Q: The target is an mRNA interferase from Bifidobacterium: MNGFRRGDVVAADLDPSSGHEQRKRRYLLVVSNESYNRVCNLTMVCPITSTDNGYPLHAEVHPISPDLQIEGFAQAEQLKALDLKSRNAQLVGYVPQDELDVVLELVMACLV

The starting design is a 90-residue minibinder: SSMEEAERLIRELKEADPPRAANDDYLEVAITLYAIVVQGGAEGAGPVELLRDPEARRFVEEARRIAERARTNEEFFDKLLELLREAAGR

Computed backbone of the complex, before any changes:
């Protein structure tokens, strides 16, 4: 369905049920693998927040982006399955492998 | 139906050269399909929230055992489909 890759950072609309007047664009880290992403309408993502809450399931990330300076924390406990196409997802960058590996370990900790 | 959606995804994943033997990859697939069947195929409660339910955890553990024993992706997905049908029948 879409070509997003594990480690991609996308900007997408969240809160579609309240999005008539105020659509919120958020940065999301793609954590599902490419084979799944190509065939499924839903993509697993972790939201990225700029707020450091000190929560142990958040991982600091420094996405590489030509157009944006994104600094924040991937929220592994907020893992979501979203239809990124319907949310106007746009690729804006990607997370380095070493930071991605940390996020994936935290996601696994949330699932087991 | 949500079960029909899960069946369609399994067929496509079998053909798409899906991930093999990676703990994270089989878990991703298993919990997503379970969420589709239980939550009706639309966006819903996230996987972490879903796994607070012991039945969801049991499903994931059985899916893990299937992944460790399956010789081929086809065997994995066929057995996963059987497990999903049992979960949907409850």
């Amino acid at each position: 369905m879409n070509g997003f890759r594990r480690g991609d950072v996308v900007a997408a609309d969240l809160d579609p049920s309240s999005g008539h007047e105020q659509r919120k664009r958020r940065y999301l880290l793609v954590v599902s693998n490419e084979s799944y992403n190509r065939v499924c309408n839903l993509t697993m993502v972790c939201p990225i927040t700029s707020t450091d809450n000190g929560y142990p399931l958040h991982a600091e990330v420094h996405p590489i982006s030509p157009d944006l300076q994104i600094e924040g924390f991937a929220q592994a406990e907020q893992l979501k399955a979203l239809d990124l196409k319907s949310r106007n997802a746009q690729l804006v960058g990607y997370v380095p492998q070493d930071e991605l590996d940390v996020v994936l370990e935290l996601v696994m900790a949330c699932l087991v | 139906s949500s079960m029909e959606e899960a069946e369609r995804l399994i067929r496509e994943l079998k053909e798409a050269d899906p991930p093999r033997a990676a703990n994270d990859d089989y878990l991703e697939v298993a919990i997503t399909l379970y969420a589709i069947v239980v939550q009706g195929g639309a966006e819903g409660a996230g996987p972490v929230e879903l796994l607070r339910d012991p039945e969801a955890r049991r499903f994931v553990e059985e899916a893990r055992r299937i992944a460790e024993r399956a010789r081929t992706n086809e065997e994995f997905f066929d057995k996963l489909l059987e497990l999903l049908r049992e979960a949907a029948g409850r």

Where do they meet?

A: The binder's helix 1 lies against the target's Tyr36, Val39 and Cys40, while helix 2 reaches target Arg6, Asn33, Met44, Met108 and Leu111. A binder loop and the start of helix 3 follow target residues Leu79 to Asp83. Every structure and binding effect here is computed rather than measured. Each mutant is compared with the template, meaning the best design so far.

Q: Binder Leu9, in helix 1, rests on target Cys40. Does L9P leave affinity intact?

A: No, predicted affinity drops sharply, and the binder cannot be placed reliably. Proline probably disrupts the helix.

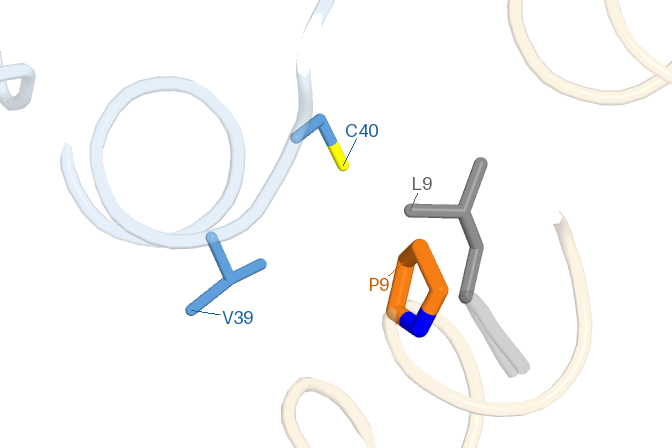
L9P near target Val39 and Cys40, with the old side chain gray, the new one orange and target residues blue. These views use one predicted model apiece and draw its polar contacts as dashes; the text goes by what most predictions agree on, which may be fewer bonds.

Q: Ala16, also in helix 1, grazes target Ser35 and Val39. True or false: A16G and the template bind about equally?

A: False; predicted binding is far worse, with no dependable pose. Such light contacts don't explain that, though glycine may loosen the helix.

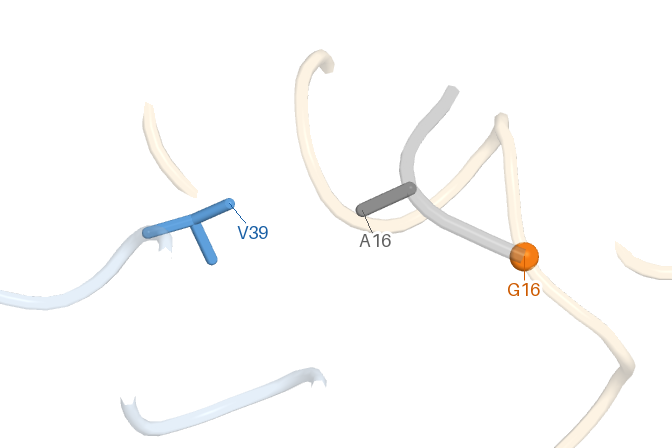
A16G overlaid on the template's pose, beside target Val39.

Q: Binder Glu5 has no steady partner, Asp24 touches target Met108, and Asp25 and Glu28 both bond to target Arg6 and Asn33. With E5S, D24L, D25R and E28D, would the binder hold more firmly?

A: No, far less firmly in the prediction, and its placement is uncertain. Arginine may be repelled by target Arg6, but the other swaps could contribute.

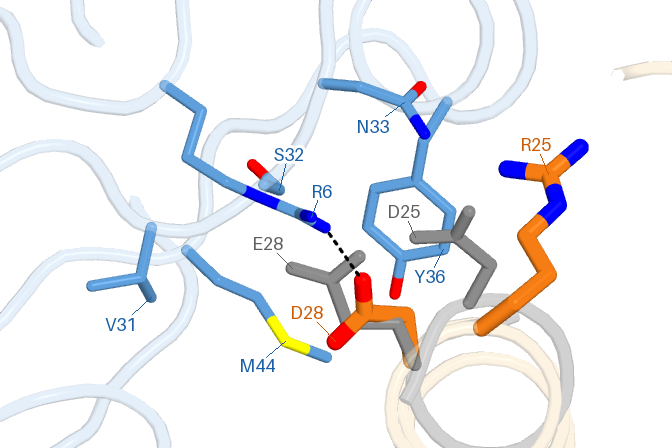
E28D and D25R near target Arg6, Asn33 and Met44.

Q: Besides those bonds, Glu28 in helix 2 touches target Ser32 and Met44. Would E28D alone help or hurt?

A: It is predicted to hurt, and no clear pose emerges. Aspartate probably brings charge into a partly nonpolar site without the reach to make glutamate's bonds.

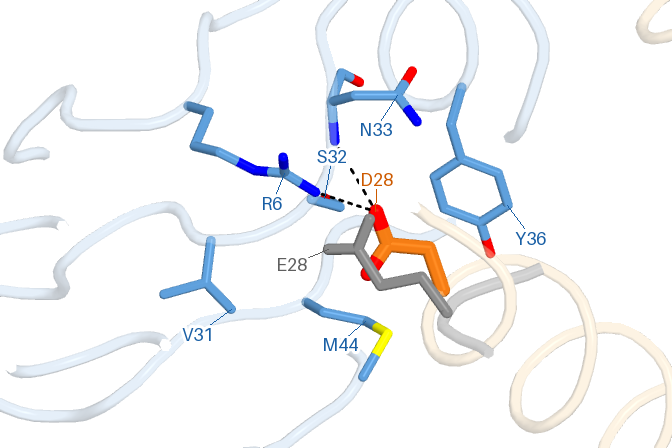
E28D near target Arg6, Ser32, Asn33 and Met44.

Q: E5Q, L9K, D24G and E43W revisit earlier positions and add loop residue Glu43, which meets target Leu82, Asp83 and Arg87. Is affinity intact?

A: No, computed affinity falls steeply, leaving no trustworthy pose. Losing the salt bridge to target Arg87, putting charge beside target Cys40 and adding glycine to a helix could all matter.

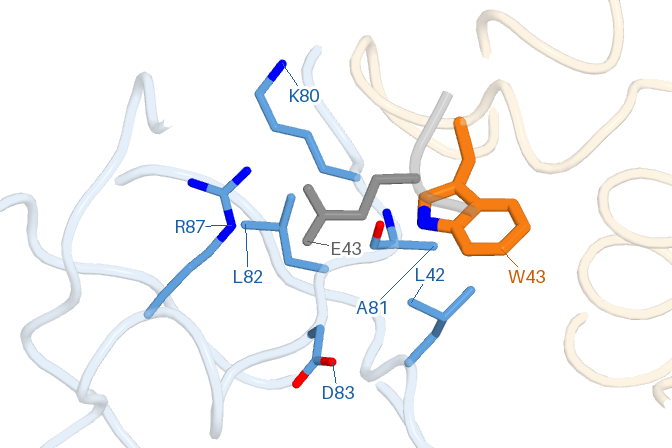
E43W overlaid on the template's pose, near target Leu82, Asp83 and Arg87.

Q: Pro47, in helix 3, sits against target Leu79 and Lys80. P47L binds about like the template: true or false?

A: False; it is predicted to bind far better and becomes the template. Leucine contacts target Glu77, Leu79 and Cys110, and the pose shifts. It also forms a backbone hydrogen bond with that Leu79. Broader packing and a backbone NH, which proline lacks, plausibly help in this setting.

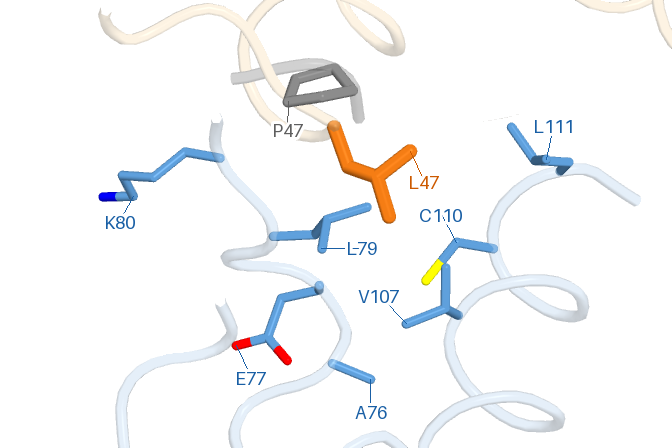
P47L among target Glu77, Leu79, Lys80 and Cys110.

Q: Binder Glu28 still bonds to target Arg6 and Asn33, and now touches target Tyr36 too. Would E28L give a firmer hold?

A: No, the modelled hold is weaker. Leucine keeps only the contact with target Met44, and the pose shifts again. On this template, its packing apparently cannot repay the lost polar bonds.

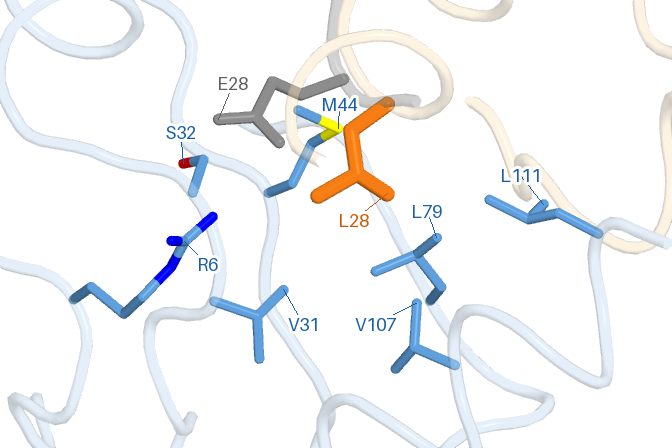
E28L near target Arg6, Ser32 and Met44.

Q: Suppose E28L comes with D17F, A45V and L47P. In the binder's loops, Asp17 skims target Ser35 and Ala45 pairs its backbone with target Ala81, while Leu47 holds the contacts it gained. Help or hurt?

A: Help, by the prediction, and this becomes the template. Phe17 lies against target Asn33 and Ser35, Leu28 reaches target Met44 and Leu111, and Val45 keeps the backbone bond. The restored Pro47 meets target Met44 and Leu79. The value of Leu28 and Pro47 seems to depend on their surroundings, and no single swap can take the credit.

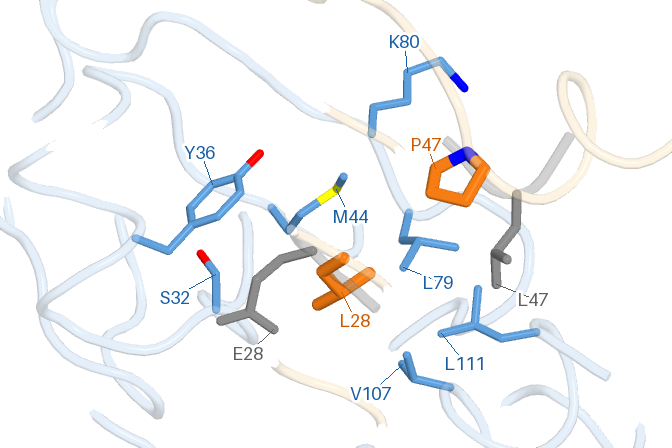
E28L and L47P near target Met44, Leu79 and Leu111.

Q: Binder Phe17 has those new contacts, Asp24 touches target Met108, and loop residues Ala42 and Gly46 only brush the target. Do F17Q, D24L, A42G and G46S preserve affinity?

A: Yes, predicted affinity is about the same, so the template stays. Leu24 spreads over target Leu104, Val107 and Met108, while Gln17 makes little contact. A gain and a loss may cancel.

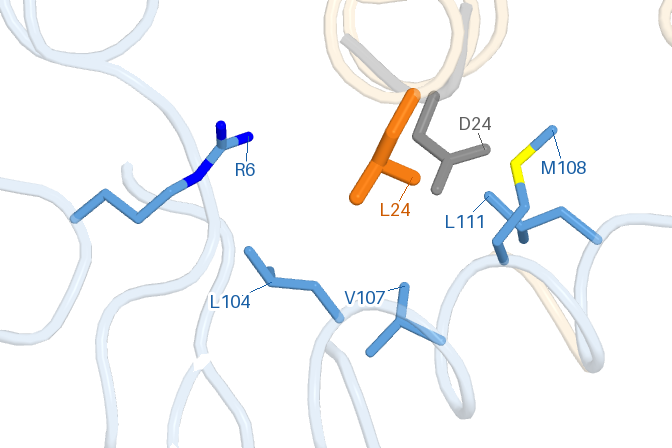
D24L beside target Leu104, Val107 and Met108.

Q: Binder Leu9 now touches target Val39, Leu27 touches target Leu111, Gly44 pairs with target Ala81, and Glu49 grazes target Lys80. True or false: L9M, L27Y, G44M and E49W leave binding about equal?

A: False; computed binding is far worse. Binder Met9 and Tyr27 add contacts, but Trp49 finds no steady partner, and Val45 loses its backbone bond to target Ala81. Replacing glycine may distort the loop, though that swap isn't isolated.

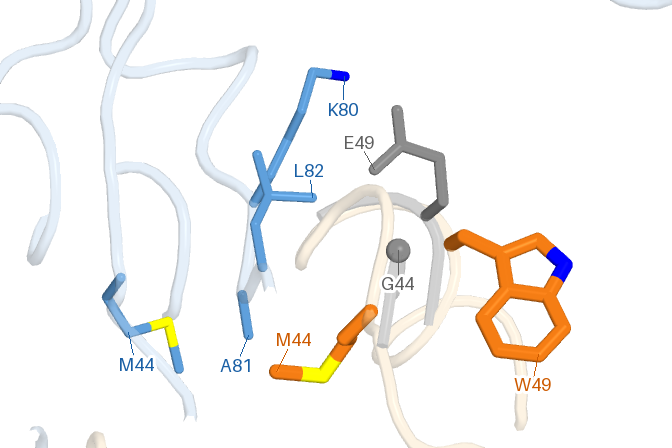
G44M and E49W near target Lys80, Ala81 and Leu82.

Q: Binder Ala16 bonds through its backbone to target Ser35, Pro18 skims that area, and Val29 and Thr32 contact target Tyr36. Would A16F, P18H, V29Y and T32M tighten the grip?

A: No, the predicted grip loosens. Binder Phe16, Tyr29 and Met32 all reach additional target residues, while His18 has no lasting contact. The hydrogen bonds from positions 16 and 32 disappear, which may outweigh the added packing.

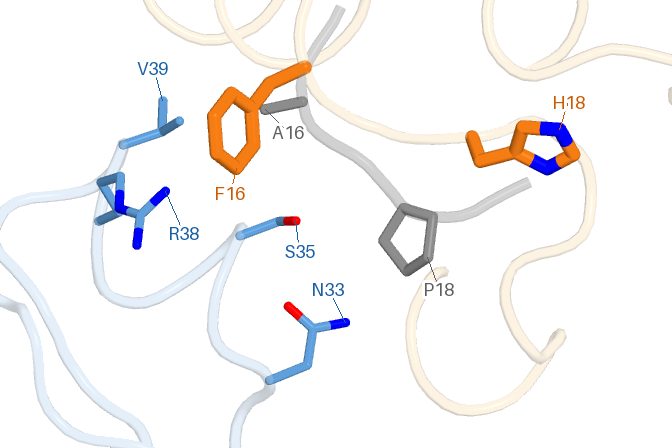
A16F and P18H near target Asn33, Ser35, Arg38 and Val39.

Q: Take F17M, T32L, G44W and L51Y. The old residues meet target Asn33 and Ser35, Tyr36, Ala81, and Leu111, respectively. Help or hurt?

A: They are expected to hurt badly. Met17 makes little contact, Leu32 cannot hydrogen-bond to target Tyr36, and Tyr51 moves to target Cys110. Trp44 adds packing, but Val45 again loses its backbone bond, suggesting that bulk displaces the binder's loop.

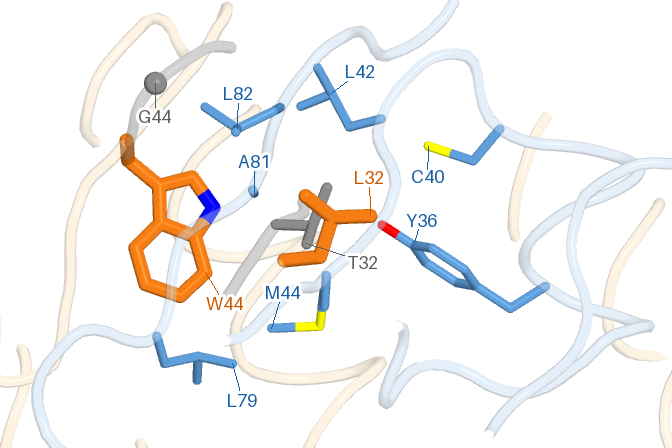
T32L and G44W near target Tyr36, Leu42, Met44 and Ala81.

Q: Binder Asp25 forms a salt bridge with target Arg6, Leu28 touches target Met44 and Leu111, and Ala16 and Gly44 make backbone bonds. Does affinity survive A16W, D25L, L28I and G44M?

A: No, it drops greatly in the prediction. Ile28 and the new methionine both touch target Met44, but Trp16 and Leu25 hardly engage. Losing the salt bridge and some of helix 1's contact with target Val39 probably contributes.

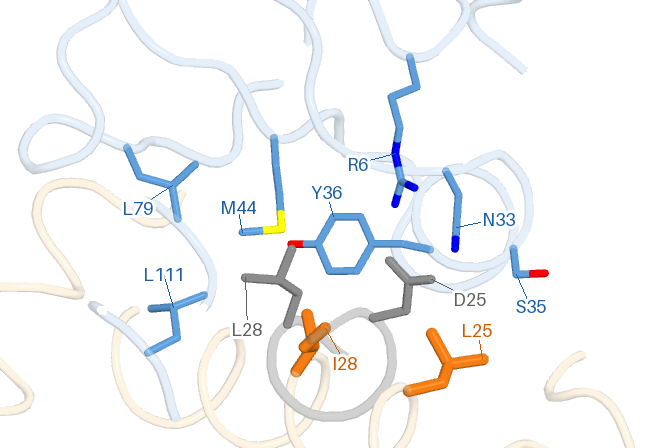
L28I and D25L near target Arg6, Tyr36 and Met44.

Q: D25Y alone replaces the helix 2 aspartate that meets target Arg6 and Asn33. It matches the template: true or false?

A: False; modelled binding is worse. Tyrosine touches both residues and hydrogen-bonds to the arginine, but a neutral side chain is probably a poor substitute for the charge pair.

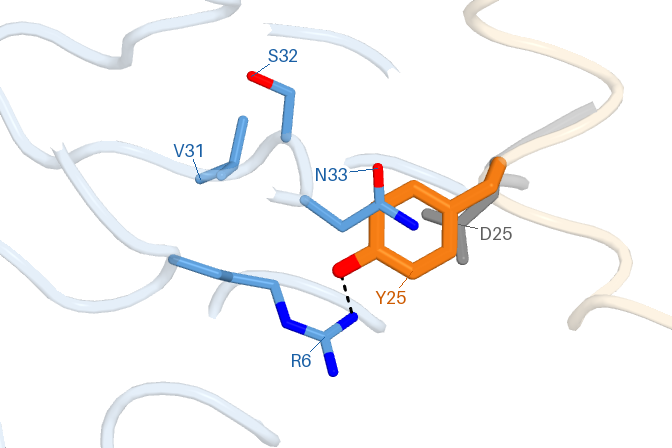
D25Y beside target Arg6 and Asn33.

Q: Binder Met3 has no steady contact, Val29 touches target Tyr36, Gly46 brushes target Leu79 and Lys80, and Val48 meets target Glu77 and Cys110. Would M3L, V29S, G46S and V48E hold more firmly?

A: No, about as firmly as before in the prediction, and the template stays. Leu3 remains uninvolved and the other new residues touch only lightly, so the valines' packing appears dispensable in this combination.

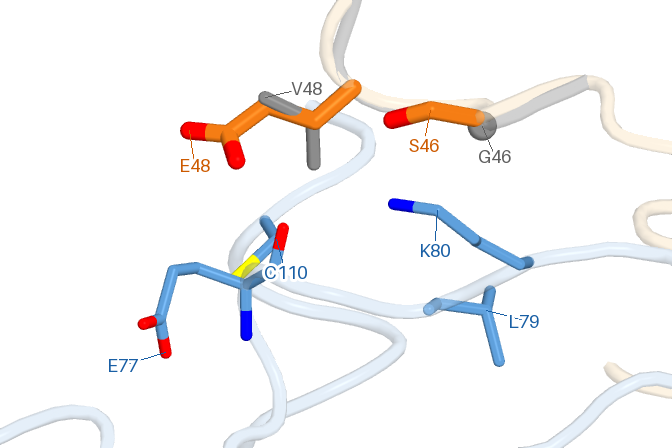
V48E and G46S near target Glu77, Leu79, Lys80 and Cys110.

Q: Would L28W, replacing the leucine against target Met44 and Leu111, help or hurt?

A: Neither, really, as computed, so leucine stays. Tryptophan keeps those contacts, adds target Ser32, Tyr36, Leu79 and Val107, and bonds to the backbone of target Val31. Binder Leu27, Val29 and Val48 lose contacts, perhaps offsetting the gain.

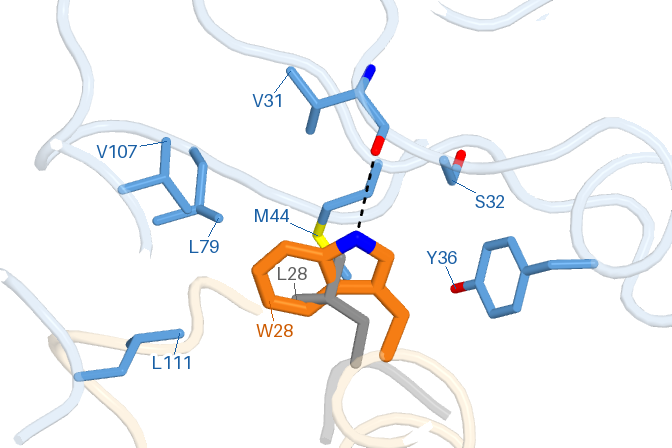
L28W among target Val31, Tyr36, Met44 and Leu111.

Q: Consider E12M, D24L, L28A and T32I, where the old residues meet target Val39, Met108, Met44 and Leu111, and Tyr36, respectively. Is affinity intact?

A: No, predicted affinity drops. All the new side chains make contact, but Ala28 falls short of target Leu111, and Ile32 gives up the hydrogen bond to target Tyr36. Either loss could matter, as could binder Phe17 losing its contacts.

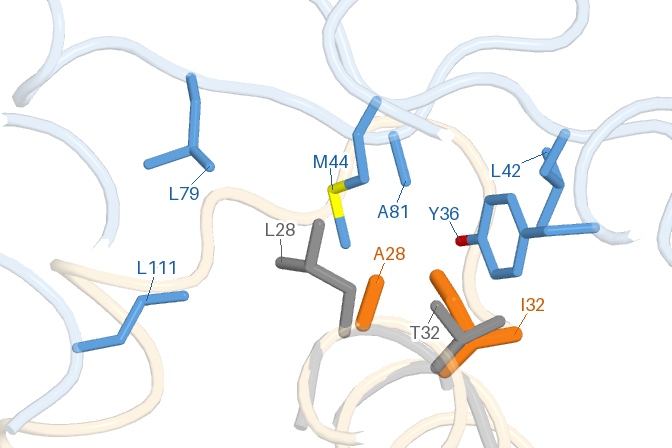
T32I and L28A near target Tyr36, Leu42, Met44 and Leu111.

Q: Which design comes out best overall?

A: The one that differs from the start by D17F, E28L and A45V. It has a confidently modelled interface and is predicted to bind far better than the start: SSMEEAERLIRELKEAFPPRAANDDYLLVAITLYAIVVQGGAEGVGPVELLRDPEARRFVEEARRIAERARTNEEFFDKLLELLREAAGR

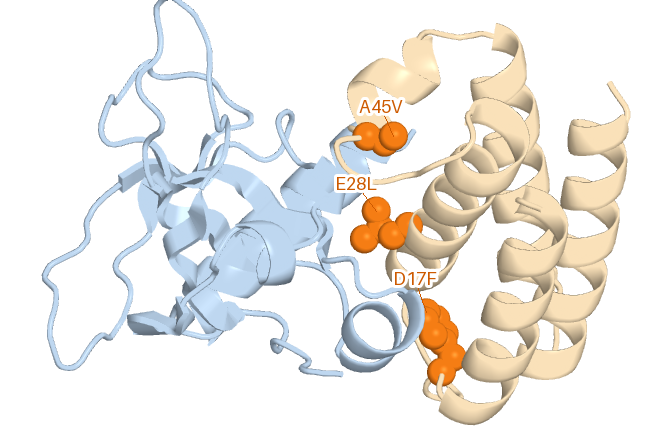
The final complex, with the target pale blue, the binder pale orange and side chains that differ from the start as orange spheres.

Q: So what does this target want from a binder?

A: The predictions favor an undisturbed helix 1, with Leu9 and Ala16 near target Val39. On helix 2 they favor an acidic residue at position 25 for target Arg6, and probably Thr32 for its hydrogen bond to target Tyr36. Binder position 28 takes leucine or tryptophan against target Met44 and Leu111 when Phe17, Val45 and Pro47 are present. On the Leu47 template, glutamate is favored there over leucine.

Along the binder's loop, the predictions seem to favor Glu43 facing target Arg87, backbone pairing of Gly44 and Val45 with target Ala81, and then a nonpolar residue at 47 against target Leu79. They disfavor proline at 9, glycine at 16, tyrosine at 25 and aspartate at 28. Bulk at binder positions 16 and 44 also looks unfavorable, although that evidence comes only from combined swaps.